The target was a saposin B-type domain-containing protein from Strongyloidea.

Target sequence: MQTLLTTISSILLALSSAQKDGMMCSFCMTIVANTQDAYGPAIENTTDLELLRYFQKECPRYAVKSTMLAGECEYLVSEHPLVFFRDLRTGKSPLDTCMDCGSC

Starting nanobody, numbered sequentially along the chain: DVQLVESGGGLVQPGGSLRLSCAASGFTFSSYSMGWFRQAPGKEREFIGGISKNGLFTYYAVSVKGRFTISRDNSKNTLYLQMNSLRPEDTAVYYCAAARRPAEFGESDYDYWGQGTLVTVSS

The predicted pose of the binder on its target:
């Protein structure tokens, strides 16, 4: 009885954590997909500065819909810029990009 | 102890400019997002803009976008508000505020607050 309740509690905590990660993962994939749509193949030739300036304008625009989406956008650019920009330029899928950045 | 101290308020003519400063102490300034709020007499306090902890991202209320510019200098622990093309409706007490991660730019998202500085825009 006690062992089963302890196991159920651990499973519930793990599900809550995965649900939180899933939300940030979904936001990250949305940001990547939108960026791929905005640039198309031209993203391959962007510089880090060009991408930074794009996101300086774009991340605040997300806040109109969701401040958490805007927060994920800021996070990717602020905490994982090298990985994030590299994966955008090399055309990695939204999922793979967001796994490399730690959001998925 | 945490302090946020606004300065630079005063009387200015319509169309004029004013620069507000917010000096921070008692916490790690570069780890906090910063916001500016204002409260006109008889009105609720409103969010007018914010800036991310590294200064890369700024946010503005529609009423001030294009006229106000937020900046920060993390080496001086100071937040700034440049106000241009001022109008009588900009008359208010201006507050700076600090939050680790503001979710909705509401007052409850901010942990620390300044005392405010009065800006009066009048002929």

Every structure and every change in binding described here was predicted, not measured.

## Step 1: Thr58

Following the mutation of Thr58 to Trp, the binder was predicted to bind more weakly. Its threonine, in CDR2, had only grazed the target's Pro60, and with tryptophan no reliable pose emerged. The large ring may have been hard to accommodate. The starting design remained the template, the best design so far.

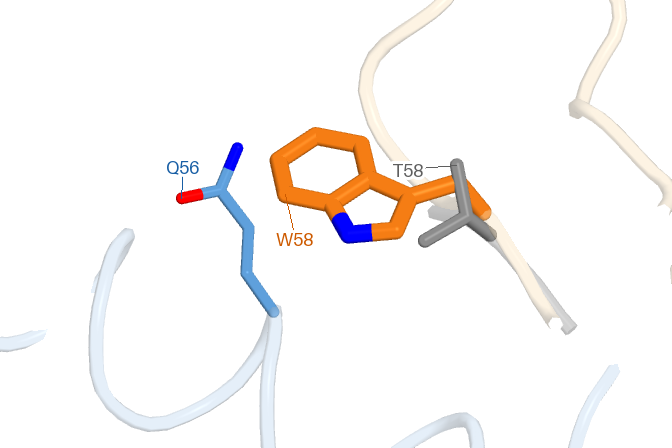
Thr58 to Trp near the target's Gln56, with the old side chain gray, the new one orange and target residues blue. Here and below, any dashes link polar atoms that lie close in one sampled model; only those that persist from model to model count as bonds in the text.

## Step 2: Ala103 and Glu107

Honestly, the mutant with Ala103 to Val and Glu107 to Ala looked like an improvement in predicted binding. Neither CDR3 position changed its contacts: 103 still brushed the target's Thr67, and 107 had no lasting partner. Nearby, however, the binder's Pro102 now rested against the target's Gly71, and its Glu104 gained a hydrogen bond to Thr67. Perhaps the loop had settled into a better shape. Both mutations entered the template.

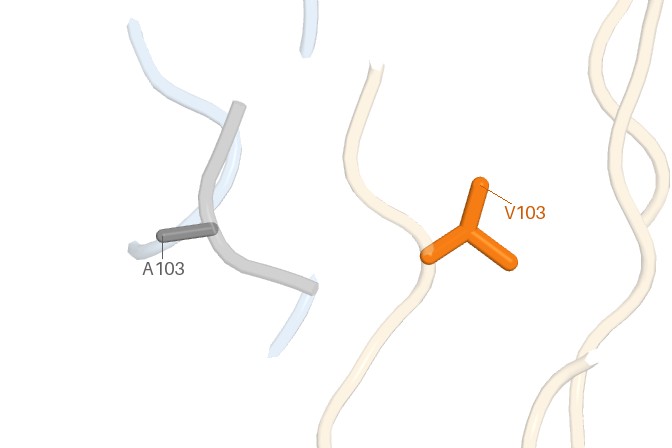
Ala103 to Val, with the old binder laid onto the new pose and no target residue close enough to draw.

## Step 3: Ser52 and Glu104

Predicted affinity for the variant with Ser52 to Ile and Glu104 to Asp fell sharply. The CDR2 serine had lightly touched the target's Glu74, while the glutamate had hydrogen-bonded to its Thr67. The variant could not be placed with confidence, so crowding by isoleucine and the shorter reach of aspartate were only possible explanations.

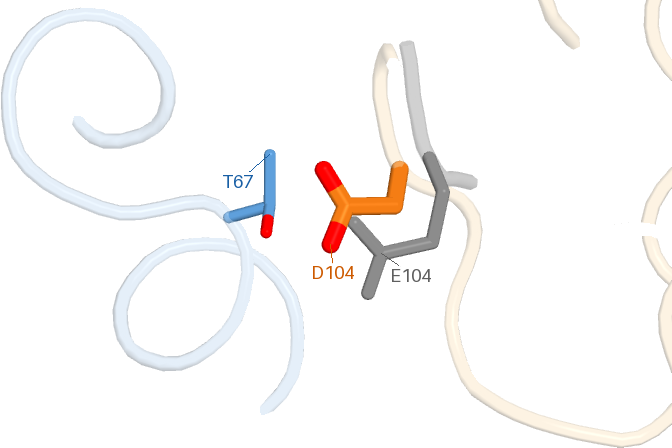
Glu104 to Asp beside the target's Thr67, with the variant laid onto the earlier pose.

## Step 4: Ala99

In our computational screen, Ala99 to Ile was predicted to strengthen binding greatly. Neither side chain at this CDR3 position made steady contact with the target, so the contacts did not explain the gain. A larger, branched hydrophobic residue may have braced the loop from within. Ile99 joined the template.

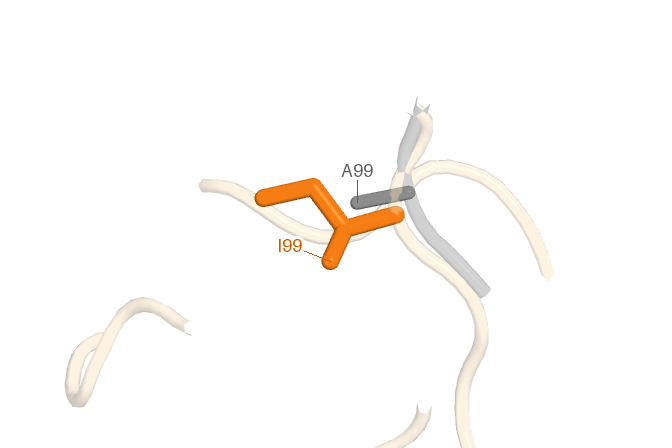
Ala99 to Ile, with no target residue near enough to show.

## Step 5: Val103 and Glu104

If the binder underwent Val103 to Ala and Glu104 to Gln, its complex was expected to form far less readily. Alanine skimmed the target's Thr67 as valine had. Glutamine kept the hydrogen bond to that threonine but lost the glutamate's packing against it. A neutral amide is generally a weaker acceptor than a carboxylate, although losing the valine could also have mattered.

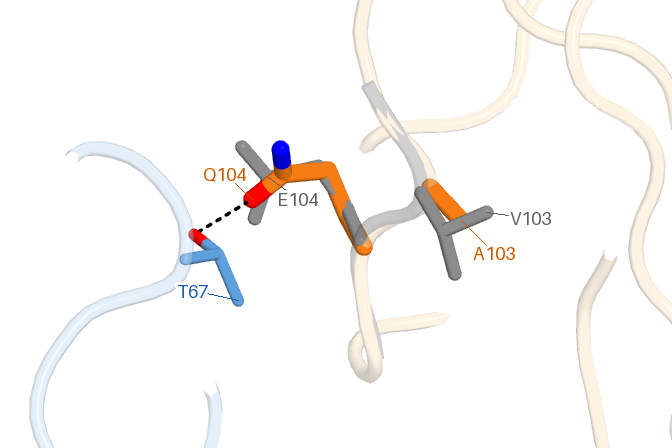
Glu104 to Gln and Val103 to Ala beside the target's Thr67.

## Step 6: Asn54 and Gly106

The mutant with Asn54 to Asp and Gly106 to Asn was expected to bind more avidly than the template. In CDR2, aspartate preserved the hydrogen bond to the target's Ser78, while CDR3 position 106 had no steady contact before or after. The binder's Lys53 also recovered a salt bridge to the target's Glu79, seen in the starting design. A charged acceptor may have suited the serine hydroxyl better, but neither mutation was tested alone. Both were carried forward.

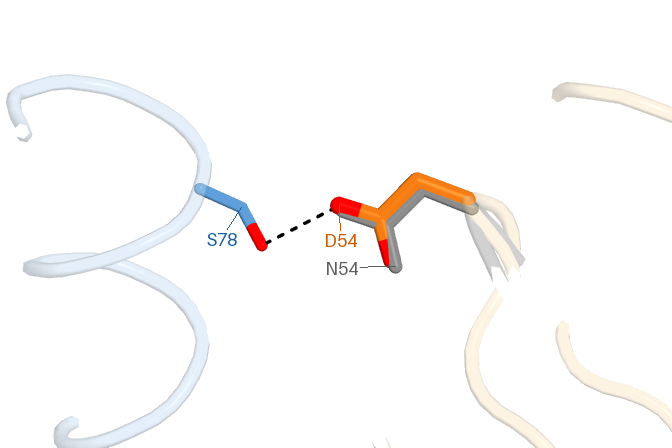
Asn54 to Asp beside the target's Ser78.

## Step 7: Asp109

Following Asp109 to Gln, the binder was predicted to bind about as strongly as before. This CDR3 position had no regular partner on the target in either form, suggesting that its charge mattered little. The template kept its aspartate.

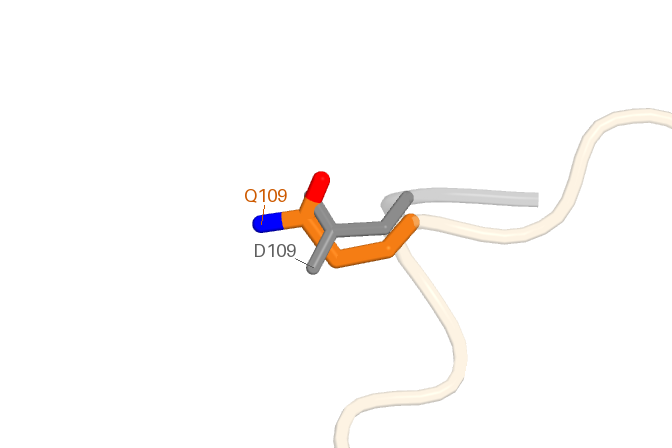
Asp109 to Gln, with no target residue within drawing distance.

## Step 8: Glu104 and Phe105

Pairing Glu104 to Gln with Phe105 to His looked, in the prediction, like a step backward. The hydrogen bond from position 104 to the target's Thr67 survived. Next door in CDR3, phenylalanine had lain against the target's Ala63 and Thr67, whereas histidine met only Thr67. The smaller, more polar ring probably covered this patch less well, though glutamine may have shared the blame.

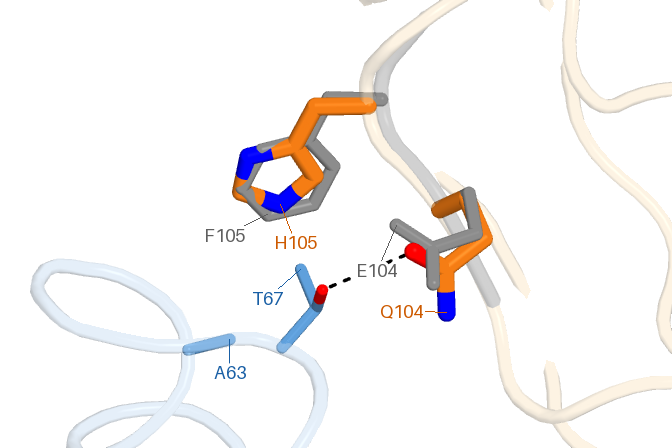
Phe105 to His and Glu104 to Gln, with the target's Ala63 and Thr67.

## Step 9: Tyr59

Predicted affinity for the Tyr59 to Phe variant dropped steeply. This was a clean comparison, because the mutation removed only a hydroxyl group. The CDR2 ring still sat against the target's Pro60, Ala63 and Glu74, but its hydrogen bond to Glu74 was gone. The likely lesson was that a carboxylate partly covered by the binder needed a donor, which packing could not replace.

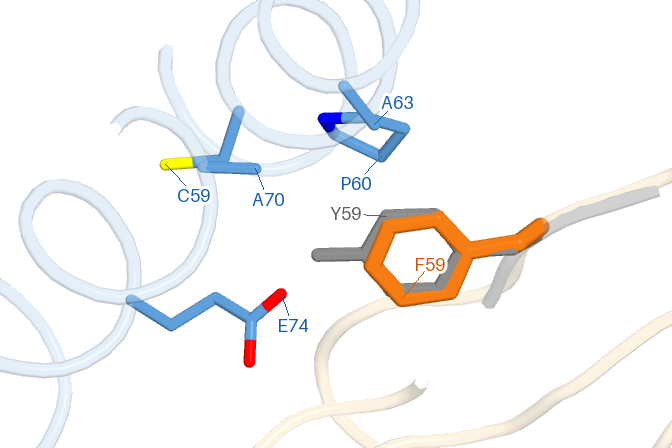
Tyr59 to Phe among the target's Cys59, Pro60, Ala63, Ala70 and Glu74.

## Step 10: Phe57 and Phe105

In our screen, Phe57 to Tyr with Phe105 to Tyr was predicted to weaken binding severely. The binder's Phe57, in CDR2, had nestled among the target's Phe55, Gln56, Cys59, Glu74 and Val77, while the other ring had covered Ala63 and Thr67. The variant yielded no trustworthy pose. Burying a hydroxyl without a partner is costly, and that may have been the trouble at either site.

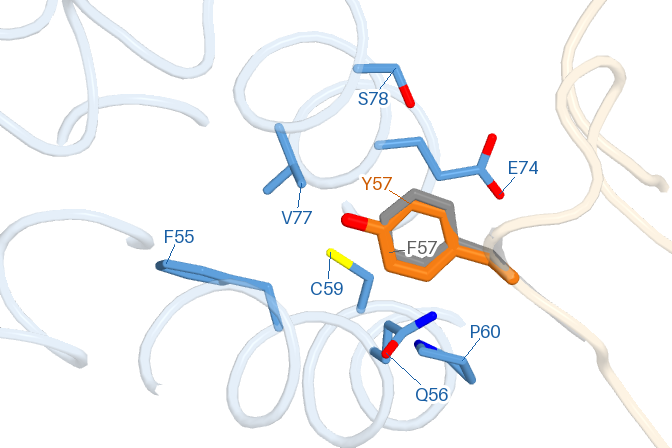
Phe57 to Tyr, laid onto the earlier pose, among target residues including Phe55, Gln56, Cys59, Glu74 and Val77.

## Step 11: Asp54 and Glu104

With Asp54 to Ser and Glu104 to Gln in the binder, the complex was expected to form much less readily. Serine, perhaps too short, reduced the hydrogen bond with the target's Ser78 to a glancing touch. Glutamine again held on to the target's Thr67. The lost bond was a plausible cause, but two negative charges had also been removed.

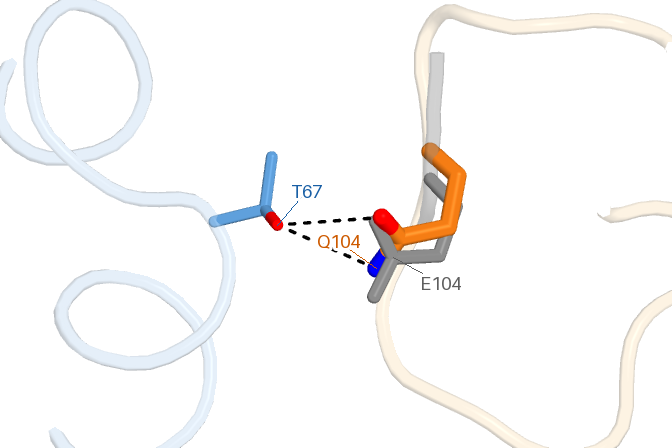
Glu104 to Gln next to the target's Thr67.

## Step 12: Phe105 and Asp109

The mutant with Phe105 to Thr and Asp109 to Ser was predicted to bind far less avidly than the template. Threonine kept none of the ring's packing against the target's Ala63 and Thr67, and position 109 still lacked a steady contact. Since glutamine had been tolerated at 109, the missing ring was the likelier cause.

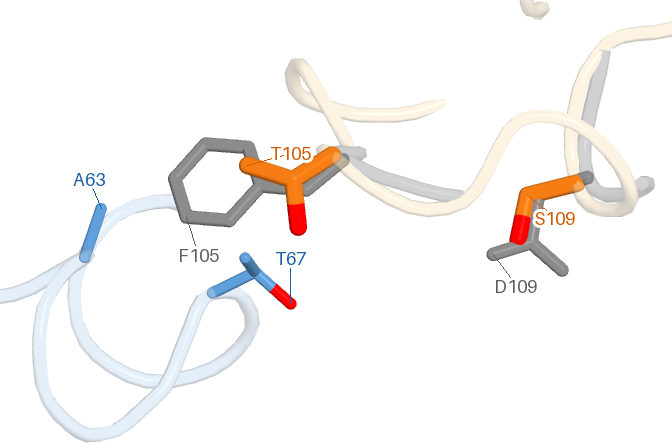
Phe105 to Thr and Asp109 to Ser, with the target's Ala63 and Thr67.

## Step 13: Pro102 and Glu104

Following Pro102 to Ala and Glu104 to Asp, modelled binding was much weaker. Proline had fitted against the target's Gly71, where the lack of a side chain leaves the helix surface open. Alanine merely brushed that glycine and the target's Thr67 and Glu74. Aspartate retained the hydrogen bond to Thr67, but its shorter reach, or the loss of proline's rigid ring, may have unsettled CDR3.

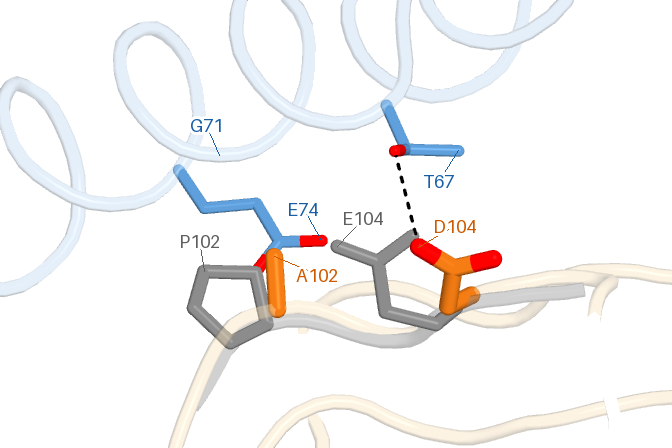
Pro102 to Ala and Glu104 to Asp near the target's Thr67, Gly71 and Glu74.

## Step 14: Pro102 and Val103

Frankly, Pro102 to Lys with Val103 to Lys looked like a large setback for predicted binding. Packing against the target's Gly71 dwindled to a faint contact, and position 103 still only skimmed its Thr67. The binder's Glu104, though unchanged, lost its hydrogen bond to Thr67. Two flexible, positive side chains may have disturbed the loop that presented it.

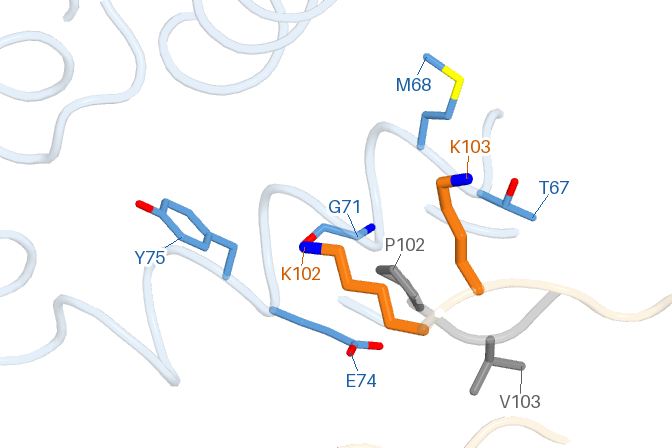
Pro102 to Lys and Val103 to Lys, with the target's Thr67, Met68, Gly71, Glu74 and Tyr75.

## Step 15: Ser31

Predicted affinity for the Ser31 to Thr variant stayed about the same. Neither residue at this CDR1 position engaged the target consistently, so the extra methyl group apparently had little to act on. The mutation was not kept.

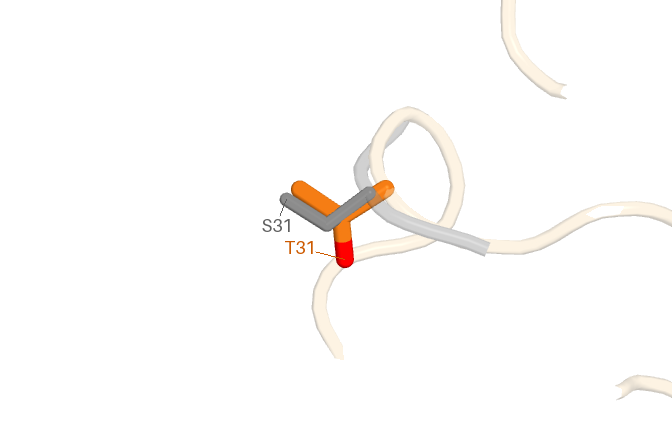
Ser31 to Thr, with no target residue close enough to appear.

## Step 16: Leu56 and Tyr59

In our screen, Leu56 to His with Tyr59 to Trp was predicted to weaken binding greatly. The CDR2 leucine had made a backbone hydrogen bond to the target's Gln56, and the tyrosine had bonded to Glu74 while also covering Pro60 and Ala63. The variant adopted a different pose: histidine met the target's Pro41, while tryptophan lay against its Ala33 and Pro94 and hydrogen-bonded to its Gln36. The move suggested that the original site no longer fitted.

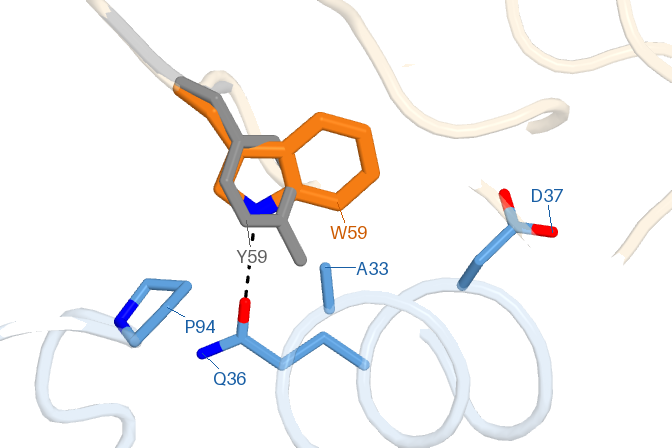
Tyr59 to Trp near the target's Ala33, Gln36, Asp37 and Pro94, with the old binder laid onto the new pose.

## Step 17: Ser52 and Thr58

If the binder took on Ser52 to Tyr and Thr58 to Tyr, its complex was expected to form far less readily. Position 52 went from grazing the target's Glu74 to pressing against it, and position 58 stayed in marginal contact with its Pro60. Meanwhile, the binder's Tyr59 lost its packing with the target's Ala63. The added bulk may have bought one contact at the expense of the overall fit.

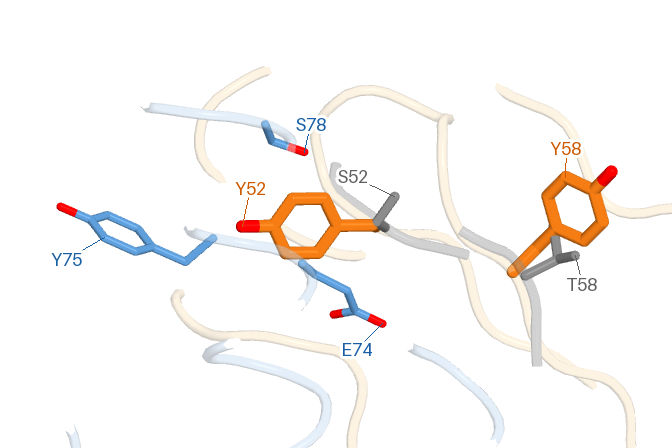
Ser52 to Tyr and Thr58 to Tyr, with the target's Glu74, Tyr75 and Ser78.

## Step 18: Asp54 and Val103

The mutant with Asp54 to Ser and Val103 to Phe was expected to bind much less avidly than the template. Aspartate had hydrogen-bonded to the target's Ser78, and valine had just reached its Thr67. Without a dependable pose, the contacts could not settle the cause, although serine at 54 had now featured in two large losses.

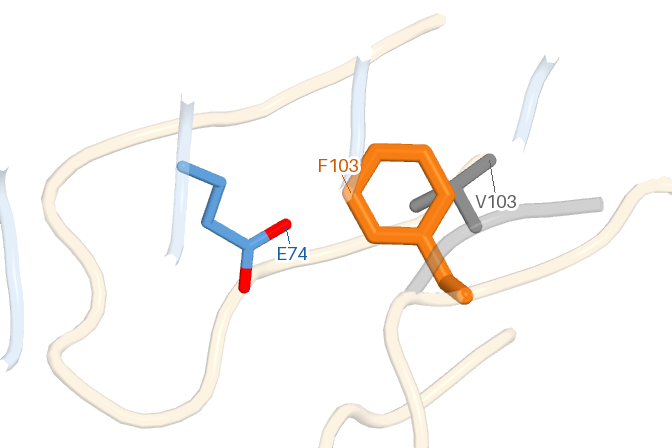
Val103 to Phe near the target's Glu74.

## The final design

The best design was the template from step 6, carrying Asn54 to Asp, Ala99 to Ile, Ala103 to Val, Gly106 to Asn and Glu107 to Ala. Its predicted binding was far better than that of the starting nanobody, and its interface was modelled with confidence.

Final sequence: DVQLVESGGGLVQPGGSLRLSCAASGFTFSSYSMGWFRQAPGKEREFIGGISKDGLFTYYAVSVKGRFTISRDNSKNTLYLQMNSLRPEDTAVYYCAAIRRPVEFNASDYDYWGQGTLVTVSS

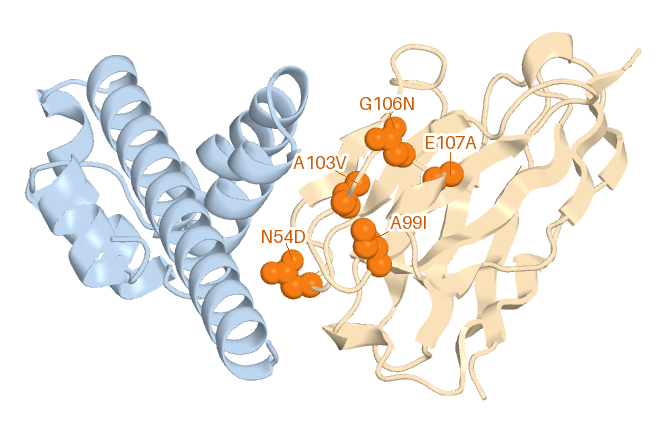
The whole final complex, with the target pale blue, the binder pale orange and side chains that differ from the start as orange spheres.

The predictions favored a binder that gripped this largely helical site with CDR2 and CDR3. In CDR2, that meant a nonpolar ring, Phe57, against the patch around the target's Phe55 and Val77, and Tyr59 with its hydroxyl donating to the target's Glu74. Around them, the binder's positive Lys53 paired with Glu79 on the target, Asp54 offered an acceptor to Ser78, and Leu56 made a backbone hydrogen bond to Gln56.

In CDR3, they favored rigid Pro102 against the target's Gly71, a full-length Glu104 reaching its Thr67, and hydrophobic Phe105 over its Ala63 and Thr67. The binder's Ile99 brought a large predicted gain on its own without steady target contact, while the single mutations at 31 and 109 made little difference.

The predictions argued most clearly against removing the hydroxyl of the binder's Tyr59, and also against tryptophan at 58. On the less certain evidence of paired mutations, they disfavored bulk at 52, serine at 54, tyrosine at 57, lysines at 102 and 103, a shorter or neutral residue at 104, and a smaller or more polar one at 105.